Changing a nanobody against a bacterial RelE-like toxin

The target was the RelE-like cytotoxic translational repressor of a bacterial toxin-antitoxin stability system: MAYTSTVKYAPMSLVEMPEFTERAEELLSEEQCYELLTHIAQNPECGDVMPGTGGVRKLRWALAGKGKRGGARVIYYYHDRHMPILLITMYPKSAKRDLSQAEKNELKKLMPVLVTTYKSRRRGER

The starting nanobody, numbered sequentially along its chain, was: QVQLVESGGGLVQAGGSLRLSCAASGSILVILQMGWYRQAPGKQRELVAAIDFEGIITYADSVKGRFTLSRDNAKNTVYLQMNSLKPEDTAVYYCNVLAANEYWGQGTQVTVSS

The predicted pose of the binder on its target:
Amino acid sequence: MAYTSTVKYAPMSLVEMPEFTERAEELLSEEQCYELLTHIAQNPECGDVMPGTGGVRKLRWALAGKGKRGGARVIYYYHDRHMPILLITMYPKSAKRDLSQAEKNELKKLMPVLVTTYKSRRRGER
Amino acid sequence: QVQLVESGGGLVQAGGSLRLSCAASGSILVILQMGWYRQAPGKQRELVAAIDFEGIITYADSVKGRFTLSRDNAKNTVYLQMNSLKPEDTAVYYCNVLAANEYWGQGTQVTVSS
Repeated sequence: MAYTSTVKYAPMSLVEMPEFTERAEELLSEEQCYELLTHIAQNPECGDVMPGTGGVRKLRWALAGKGKRGGARVIYYYHDRHMPILLITMYPKSAKRDLSQAEKNELKKLMPVLVTTYKSRRRGER
Repeated sequence: QVQLVESGGGLVQAGGSLRLSCAASGSILVILQMGWYRQAPGKQRELVAAIDFEGIITYADSVKGRFTLSRDNAKNTVYLQMNSLKPEDTAVYYCNVLAANEYWGQGTQVTVSS
């Protein structure tokens, strides 16, 4: 009876985009943010892939202090184990139901560029 | 619509200091890199300092140890602290943001008198 999760690999590294940092500071305590980031780092595929975004994922997350039904959406990108997870934005369920088409198009345009840029710097050894 | 707001340039004597600031206004979901380039009269624009999406900072060799780039991630703002300024640092300094598009500031003049 052990509830310690055994991660086959080390937890993923995370990179915060500016909007994610701003929204997380507004919505979460430091402890809550740590719990969220730890969860994503250990479970990179926990969010659902959003169509039309080049593989960006949406995760539902609970918001403390606003009743049991408070929720937020965390928008993030996971490519593979050789690249950090990109934390893009976060919003309360009540504020925004979905990304706009323009925002989805922006993500679709950028994700291949980001992957290519990252892999070029590492010379492909991983 | 993204706009870059630059500040902090001016005239300073050699050995002095200036601090440049650049804030990106508007909504940008993903930023690949932010930083500063400069262009002196008769020369090509050159990188001064940049910070990428992973937080890795690159400096031109000519400014290492004298200039420090920092970022306020939540505010989409970068700062360039320029210490021990030399006449050779005289240039127009441009903020640059690489995202879905590439954005340039209007440029701010830095003049270092001997």

All structures and the effects of all changes were inferred from computer predictions, not measured.

The first trial was F53Y in CDR2, where the phenylalanine lay against target L114 and Y118. The variant was expected to be a stronger binder and became the working design. The tyrosine kept target L114 and met V15 and L86 in place of Y118, suggesting that its ring settled better against these hydrophobic strand residues.

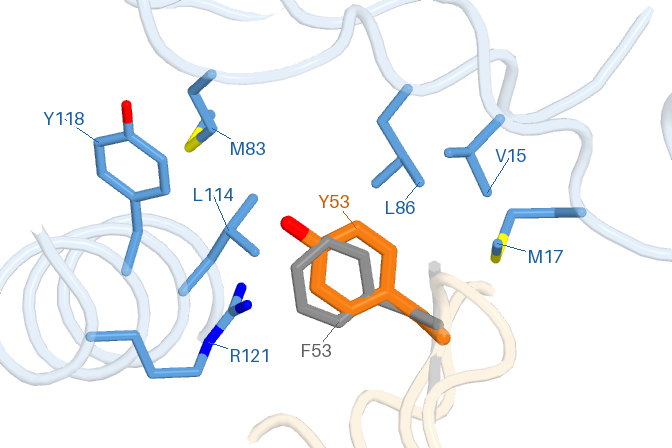
F53Y near target V15, L86, L114 and Y118, with the old side chain gray, the new one orange and target residues blue. Only one of the repeated predictions is pictured each time, with dashes for its possible hydrogen bonds; the text goes by what most predictions agree on, which may be fewer bonds.

Trial 2 combined L32G in CDR1 with L98V in CDR3. L32 had rested on target L110, V113 and L114, and L98 on V113. The result was a large predicted loss. Glycine only grazed target L114, and valine made no consistent contact. Shortening both side chains probably uncovered the hydrophobic face of this target helix, though their separate effects were unknown.

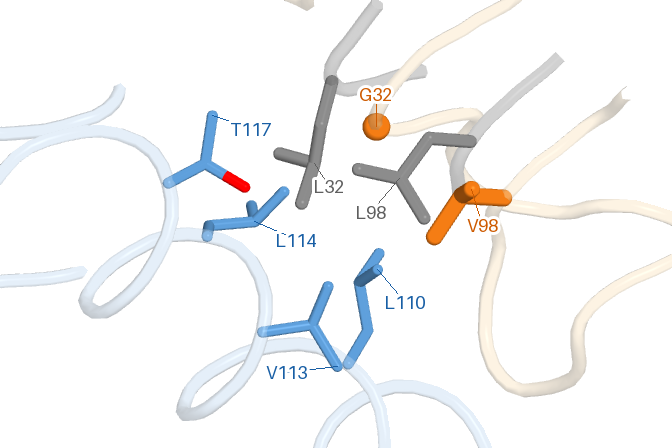
L32G/L98V beside target L110, V113 and L114.

Trial 3 made L32R alone, replacing the same leucine on target L110, V113 and L114. It underperformed badly in silico, and no reliable binding arrangement emerged. A long, charged arginine was presumably a poor match for that nonpolar surface.

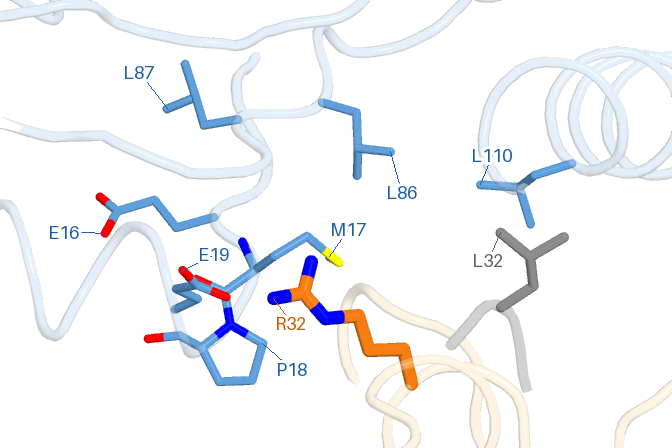
L32R overlaid on the earlier pose, with target M17, P18, L86 and L110.

Trial 4 paired L32R with N101S in CDR3, where the asparagine had hydrogen-bonded to target K109. This too was expected to be a much weaker binder, with its placement uncertain. Since L32R had been so damaging alone, the pair revealed little about serine.

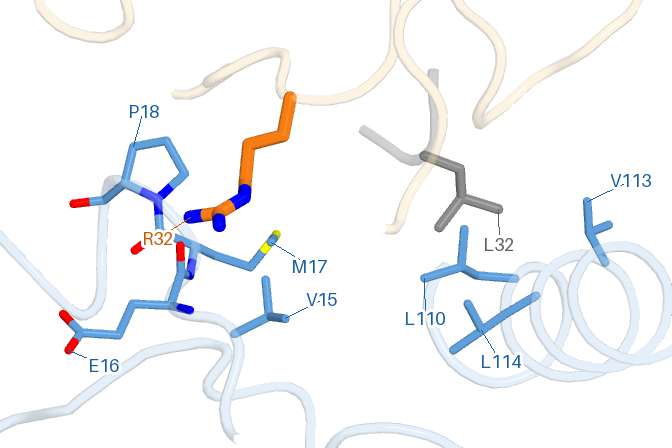
L32R from trial 4 overlaid on the earlier pose, with target L110, V113 and L114.

In trial 5, A100P replaced a CDR3 alanine touching target K109 and L110. A steep predicted loss followed. Proline retained only L110, and binder L29 lost its contact with target E106, including a backbone hydrogen bond. Proline restricts the backbone and lacks an amide hydrogen, so it may have distorted CDR3 and disturbed neighboring CDR1.

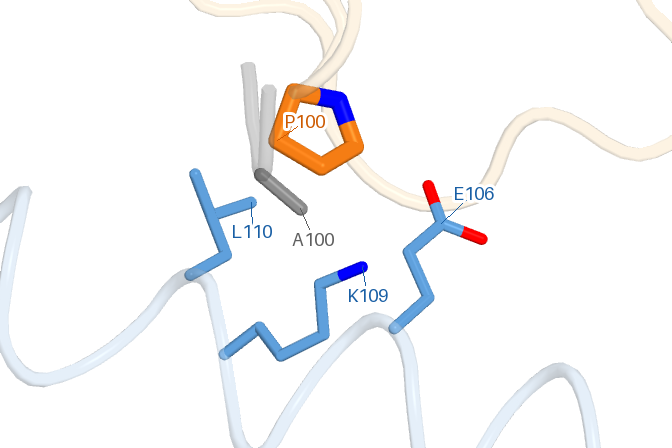
A100P beside target E106, K109 and L110.

Trial 6 was L29D in CDR1. The leucine had lain against target E103, E106 and L107, with its backbone hydrogen-bonded to E106. The variant fell far behind in silico and could not be placed with confidence. Aspartate likely gave up hydrophobic packing while bringing a negative charge close to the target's glutamates.

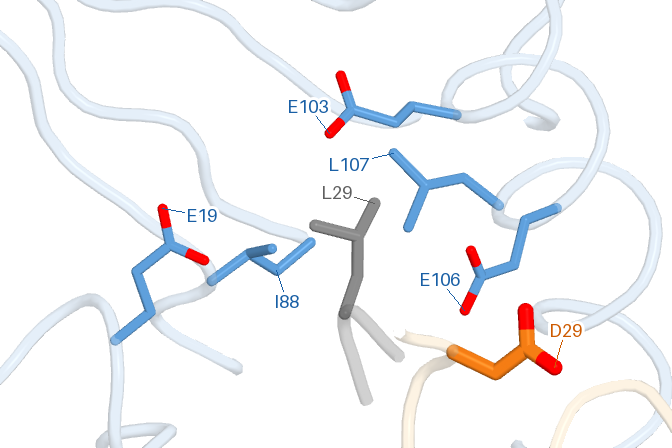
L29D overlaid on the earlier pose, with target E103, E106 and L107.

Trial 7 made Y53S/N101E, replacing the tyrosine on target V15, L86 and L114 and the asparagine bonded to target K109. It was expected to bind far more weakly, and its position on the target was unresolved. Losing the aromatic ring was a plausible cause, but the glutamate could also have contributed.

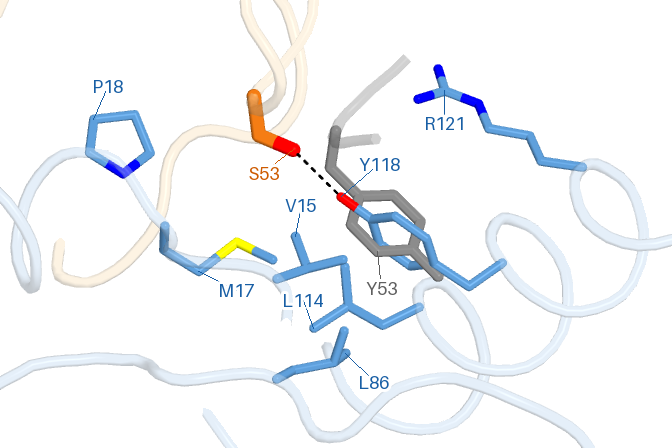
Y53S near target V15, L86 and L114.

Trial 8, V30E, changed a CDR1 valine nestled among target M17, L86, I88 and L110. This brought a predicted loss. Glutamate kept those neighbors except L86, while binder L29 lost touch with target E103. Holding a charge in such a hydrophobic pocket was probably costly.

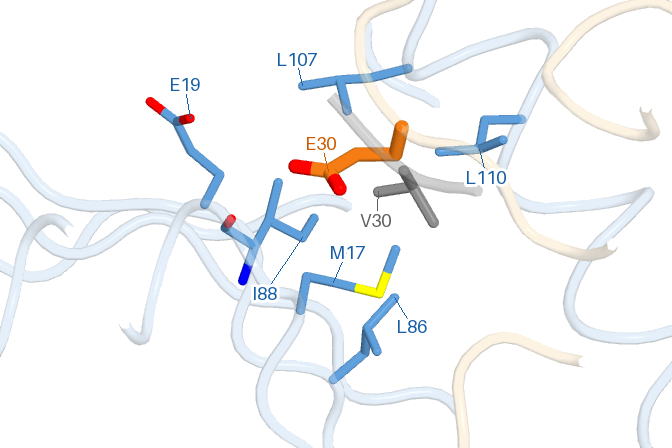
V30E among target M17, L86, I88 and L110.

Trial 9 joined L29H with L98I. L29 had contacted target E103, E106 and L107, and L98 had contacted V113. The pair underperformed by a wide margin in silico. Histidine hydrogen-bonded to target E19 and E103 but gave up L107 and E106, and isoleucine scarcely reached V113. The new polar bonds apparently could not replace what was lost, although neither change was tested alone.

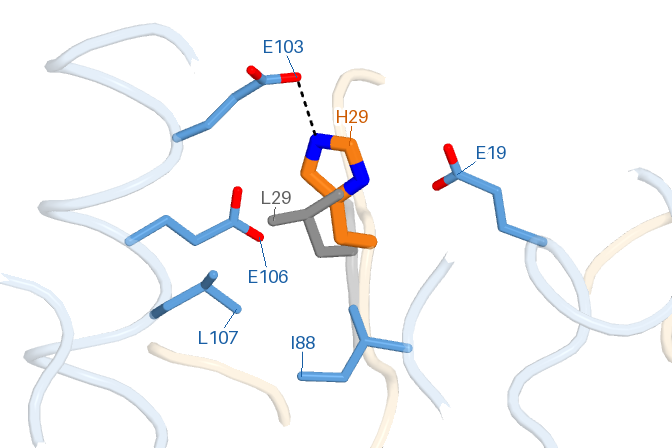
L29H with target E19, E103, E106 and L107.

Trial 10 was E54L in CDR2, where the glutamate touched target P84 and formed a salt bridge with R121. The variant outperformed the working design in silico and replaced it. Leucine lay against target P84, Y118 and R121, and binder V30, Y53 and A100 picked up target L114, T117 and E106, respectively. An exposed salt bridge can be worth little because water competes for both charges, so hydrophobic contact with the target's tyrosine ring and arginine stem may have offered more.

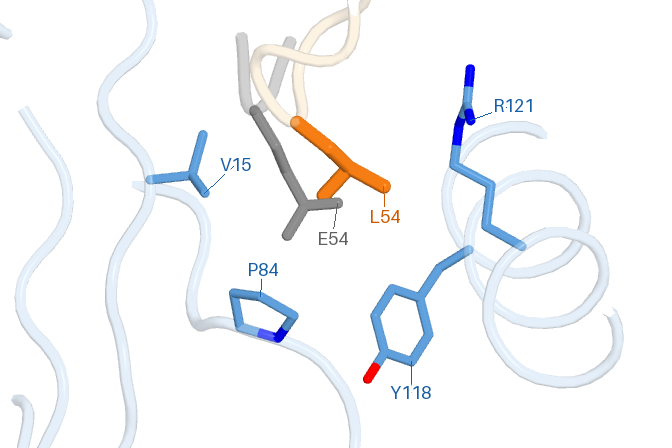
E54L beside target P84, Y118 and R121.

Trial 11 made L54E/E102S, changing the leucine on target P84, Y118 and R121 along with a CDR3 glutamate that had no regular target partner. The predicted loss was large. The salt bridge to target R121 returned, but the Y118 contact vanished, and binder L29, V30 and Y53 shifted their contacts. Binder S102 stayed clear of the target. This agreed with a preference for leucine at position 54, though the contacts did not explain the size of the drop.

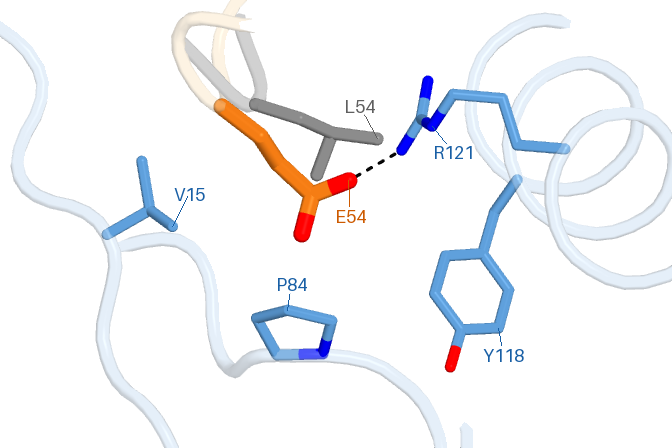
L54E beside target P84, Y118 and R121.

Trial 12 combined V30I with E102S. The valine touched target M17, I88, L110 and L114, while binder E102 had no lasting contact. Predicted binding was essentially unchanged, so neither change was kept. Isoleucine additionally reached target L107 and M111, but binder A100 lost target L110. The pocket seemed to accommodate the extra carbon without rewarding it.

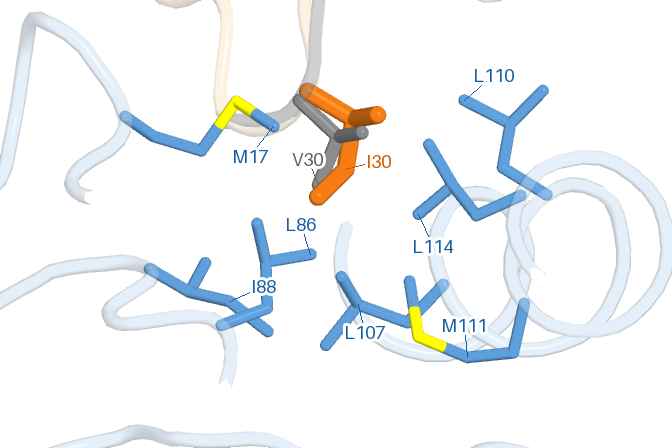
V30I among target M17, I88, L107, L110, M111 and L114.

Trial 13 made L54V/I56V in CDR2. L54 had covered target P84, Y118 and R121, and I56 had also leaned on R121. The pair was expected to be a weaker binder. V54 touched target V15 and Y118, V56 hardly reached R121, and binder Y53 lost target T117. Together, the shorter side chains probably left the target's arginine too poorly covered.

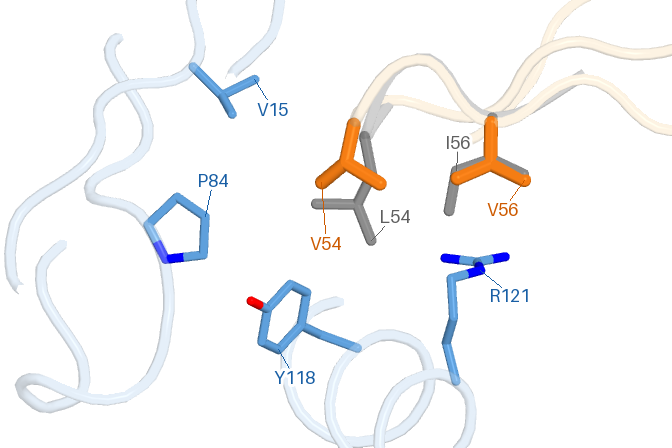
L54V/I56V near target V15, P84, Y118 and R121.

Trial 14, S27K, replaced a CDR1 serine that just brushed target E103. It performed about the same in silico and was not carried forward. Lysine formed a salt bridge with that glutamate, but the costs of shedding water and restraining a flexible side chain may have cancelled the benefit.

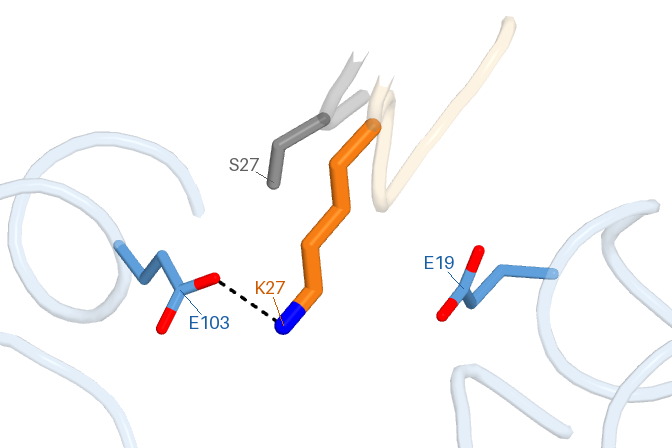
S27K near target E19 and E103.

In trial 15, D52Y replaced a CDR2 aspartate that formed a salt bridge with target R121. The variant was expected to be a far weaker binder. The nanobody adopted a different pose, with the tyrosine against target P18, E19 and E22. Unlike the salt bridge at position 54, this one may have helped orient the binder, although the ring's bulk could also have forced the move.

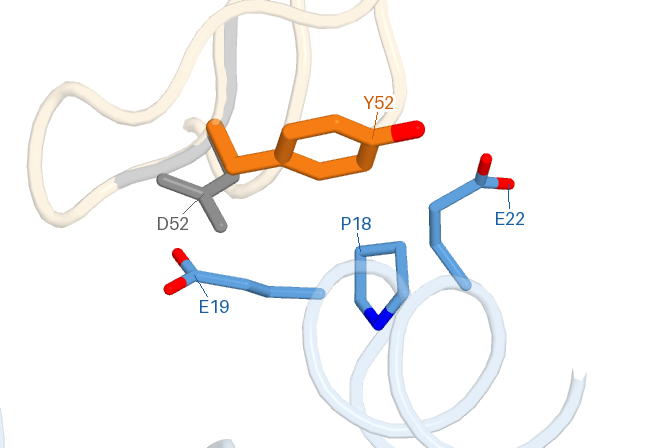
D52Y with target P18, E19 and E22, the old binder overlaid on the new pose.

Trial 16 was V30L, at the valine contacting target M17, I88, L110 and L114. It produced a large predicted loss. Leucine kept target M17 and L110 and made a backbone hydrogen bond to E106, but lost I88 and L114. In the framework, binder N73 lost its hydrogen bonds to target T21 and the E16 backbone, and binder A74 left T21. Shape evidently mattered as well as hydrophobicity: valine and isoleucine branch next to the backbone, whereas leucine branches farther out and may have displaced the binder.

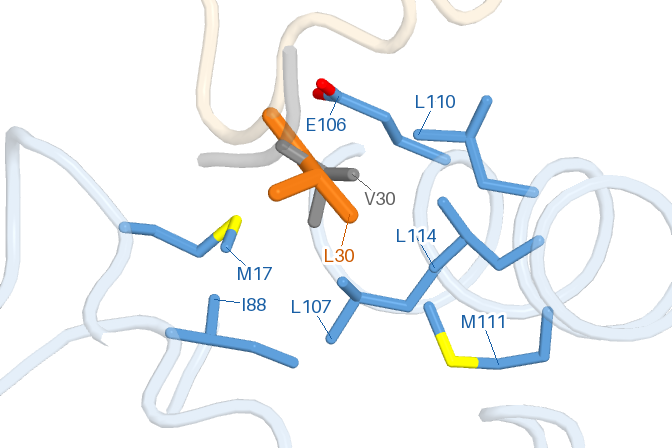
V30L among target M17, I88, E106, L110 and L114.

Trial 17 combined I31V in CDR1 with A100Y in CDR3. I31 had only skimmed target M17 and P18, while A100 touched E106 and L110 and made a backbone hydrogen bond to K109. A predicted gain made this the working design. Valine sat against target P18, and tyrosine lay across E106, K109 and L110 without the hydrogen bond. A closer fit at the proline, broader coverage of the helix, or both could have been responsible.

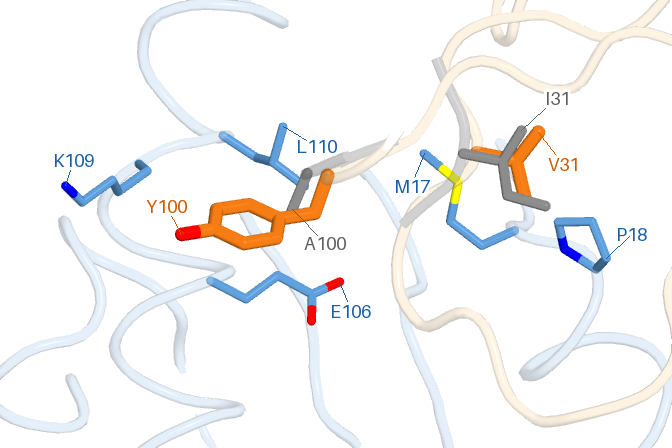
I31V/A100Y with target M17, P18, E106, K109 and L110.

Trial 18 made V30I alone, where the valine now touched target M17, L110 and L114. There was no appreciable predicted gain or loss, and valine stayed. Isoleucine added target I88, L107 and M111, again suggesting that extra contacts need not improve an already adequate fit.

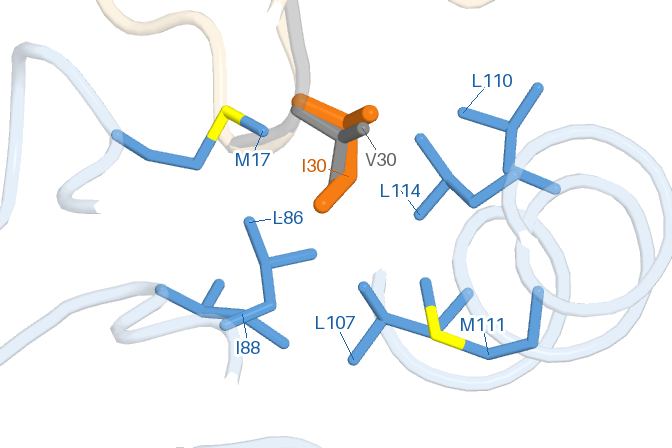
V30I from trial 18 among target M17, I88, L107, L110, M111 and L114.

The best design overall carried I31V/F53Y/E54L/A100Y. It had a confidently modelled interface and was expected to be a much stronger binder than the starting nanobody.

Its sequence was: QVQLVESGGGLVQAGGSLRLSCAASGSILVVLQMGWYRQAPGKQRELVAAIDYLGIITYADSVKGRFTLSRDNAKNTVYLQMNSLKPEDTAVYYCNVLAYNEYWGQGTQVTVSS

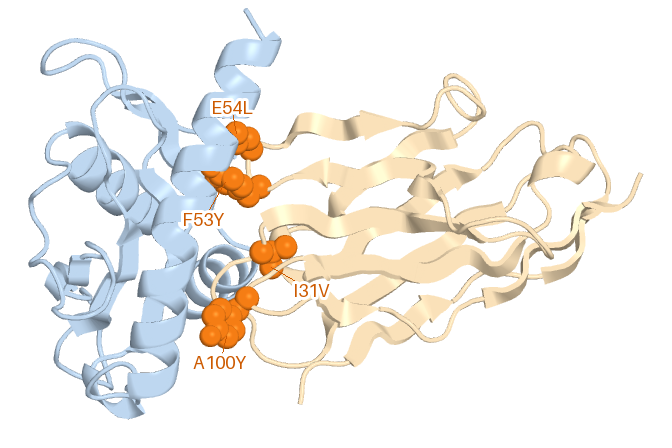
The final complex, with the target pale blue, the binder pale orange and the changed side chains as orange spheres.

Against this target, the predictions favored hydrophobic coverage of the helix bearing L107, L110, V113, L114 and Y118 and of the adjoining strands. In CDR1, that meant leucine at position 29 against target I88 and L107, valine or isoleucine at 30 against M17, L110 and L114, and leucine at 32 against V113 and L114. In CDR2, they favored tyrosine at 53 against target M17, L86 and L114, and leucine at 54 against Y118 and R121, with binder I56 also covering that arginine. Binder V31 on target P18 and Y100 across E106, K109 and L110 were favored as a pair.

The polar contacts that appeared worth keeping were binder D52 with target R121, and binder N73 with target T21 and the E16 backbone. The predictions argued against charges at binder positions 29, 30 and 32, leucine at 30, tyrosine at 52 and proline at 100, and combinations that shortened the hydrophobic contact residues also fared poorly. Well-fitted nonpolar side chains generally counted for more than additional salt bridges.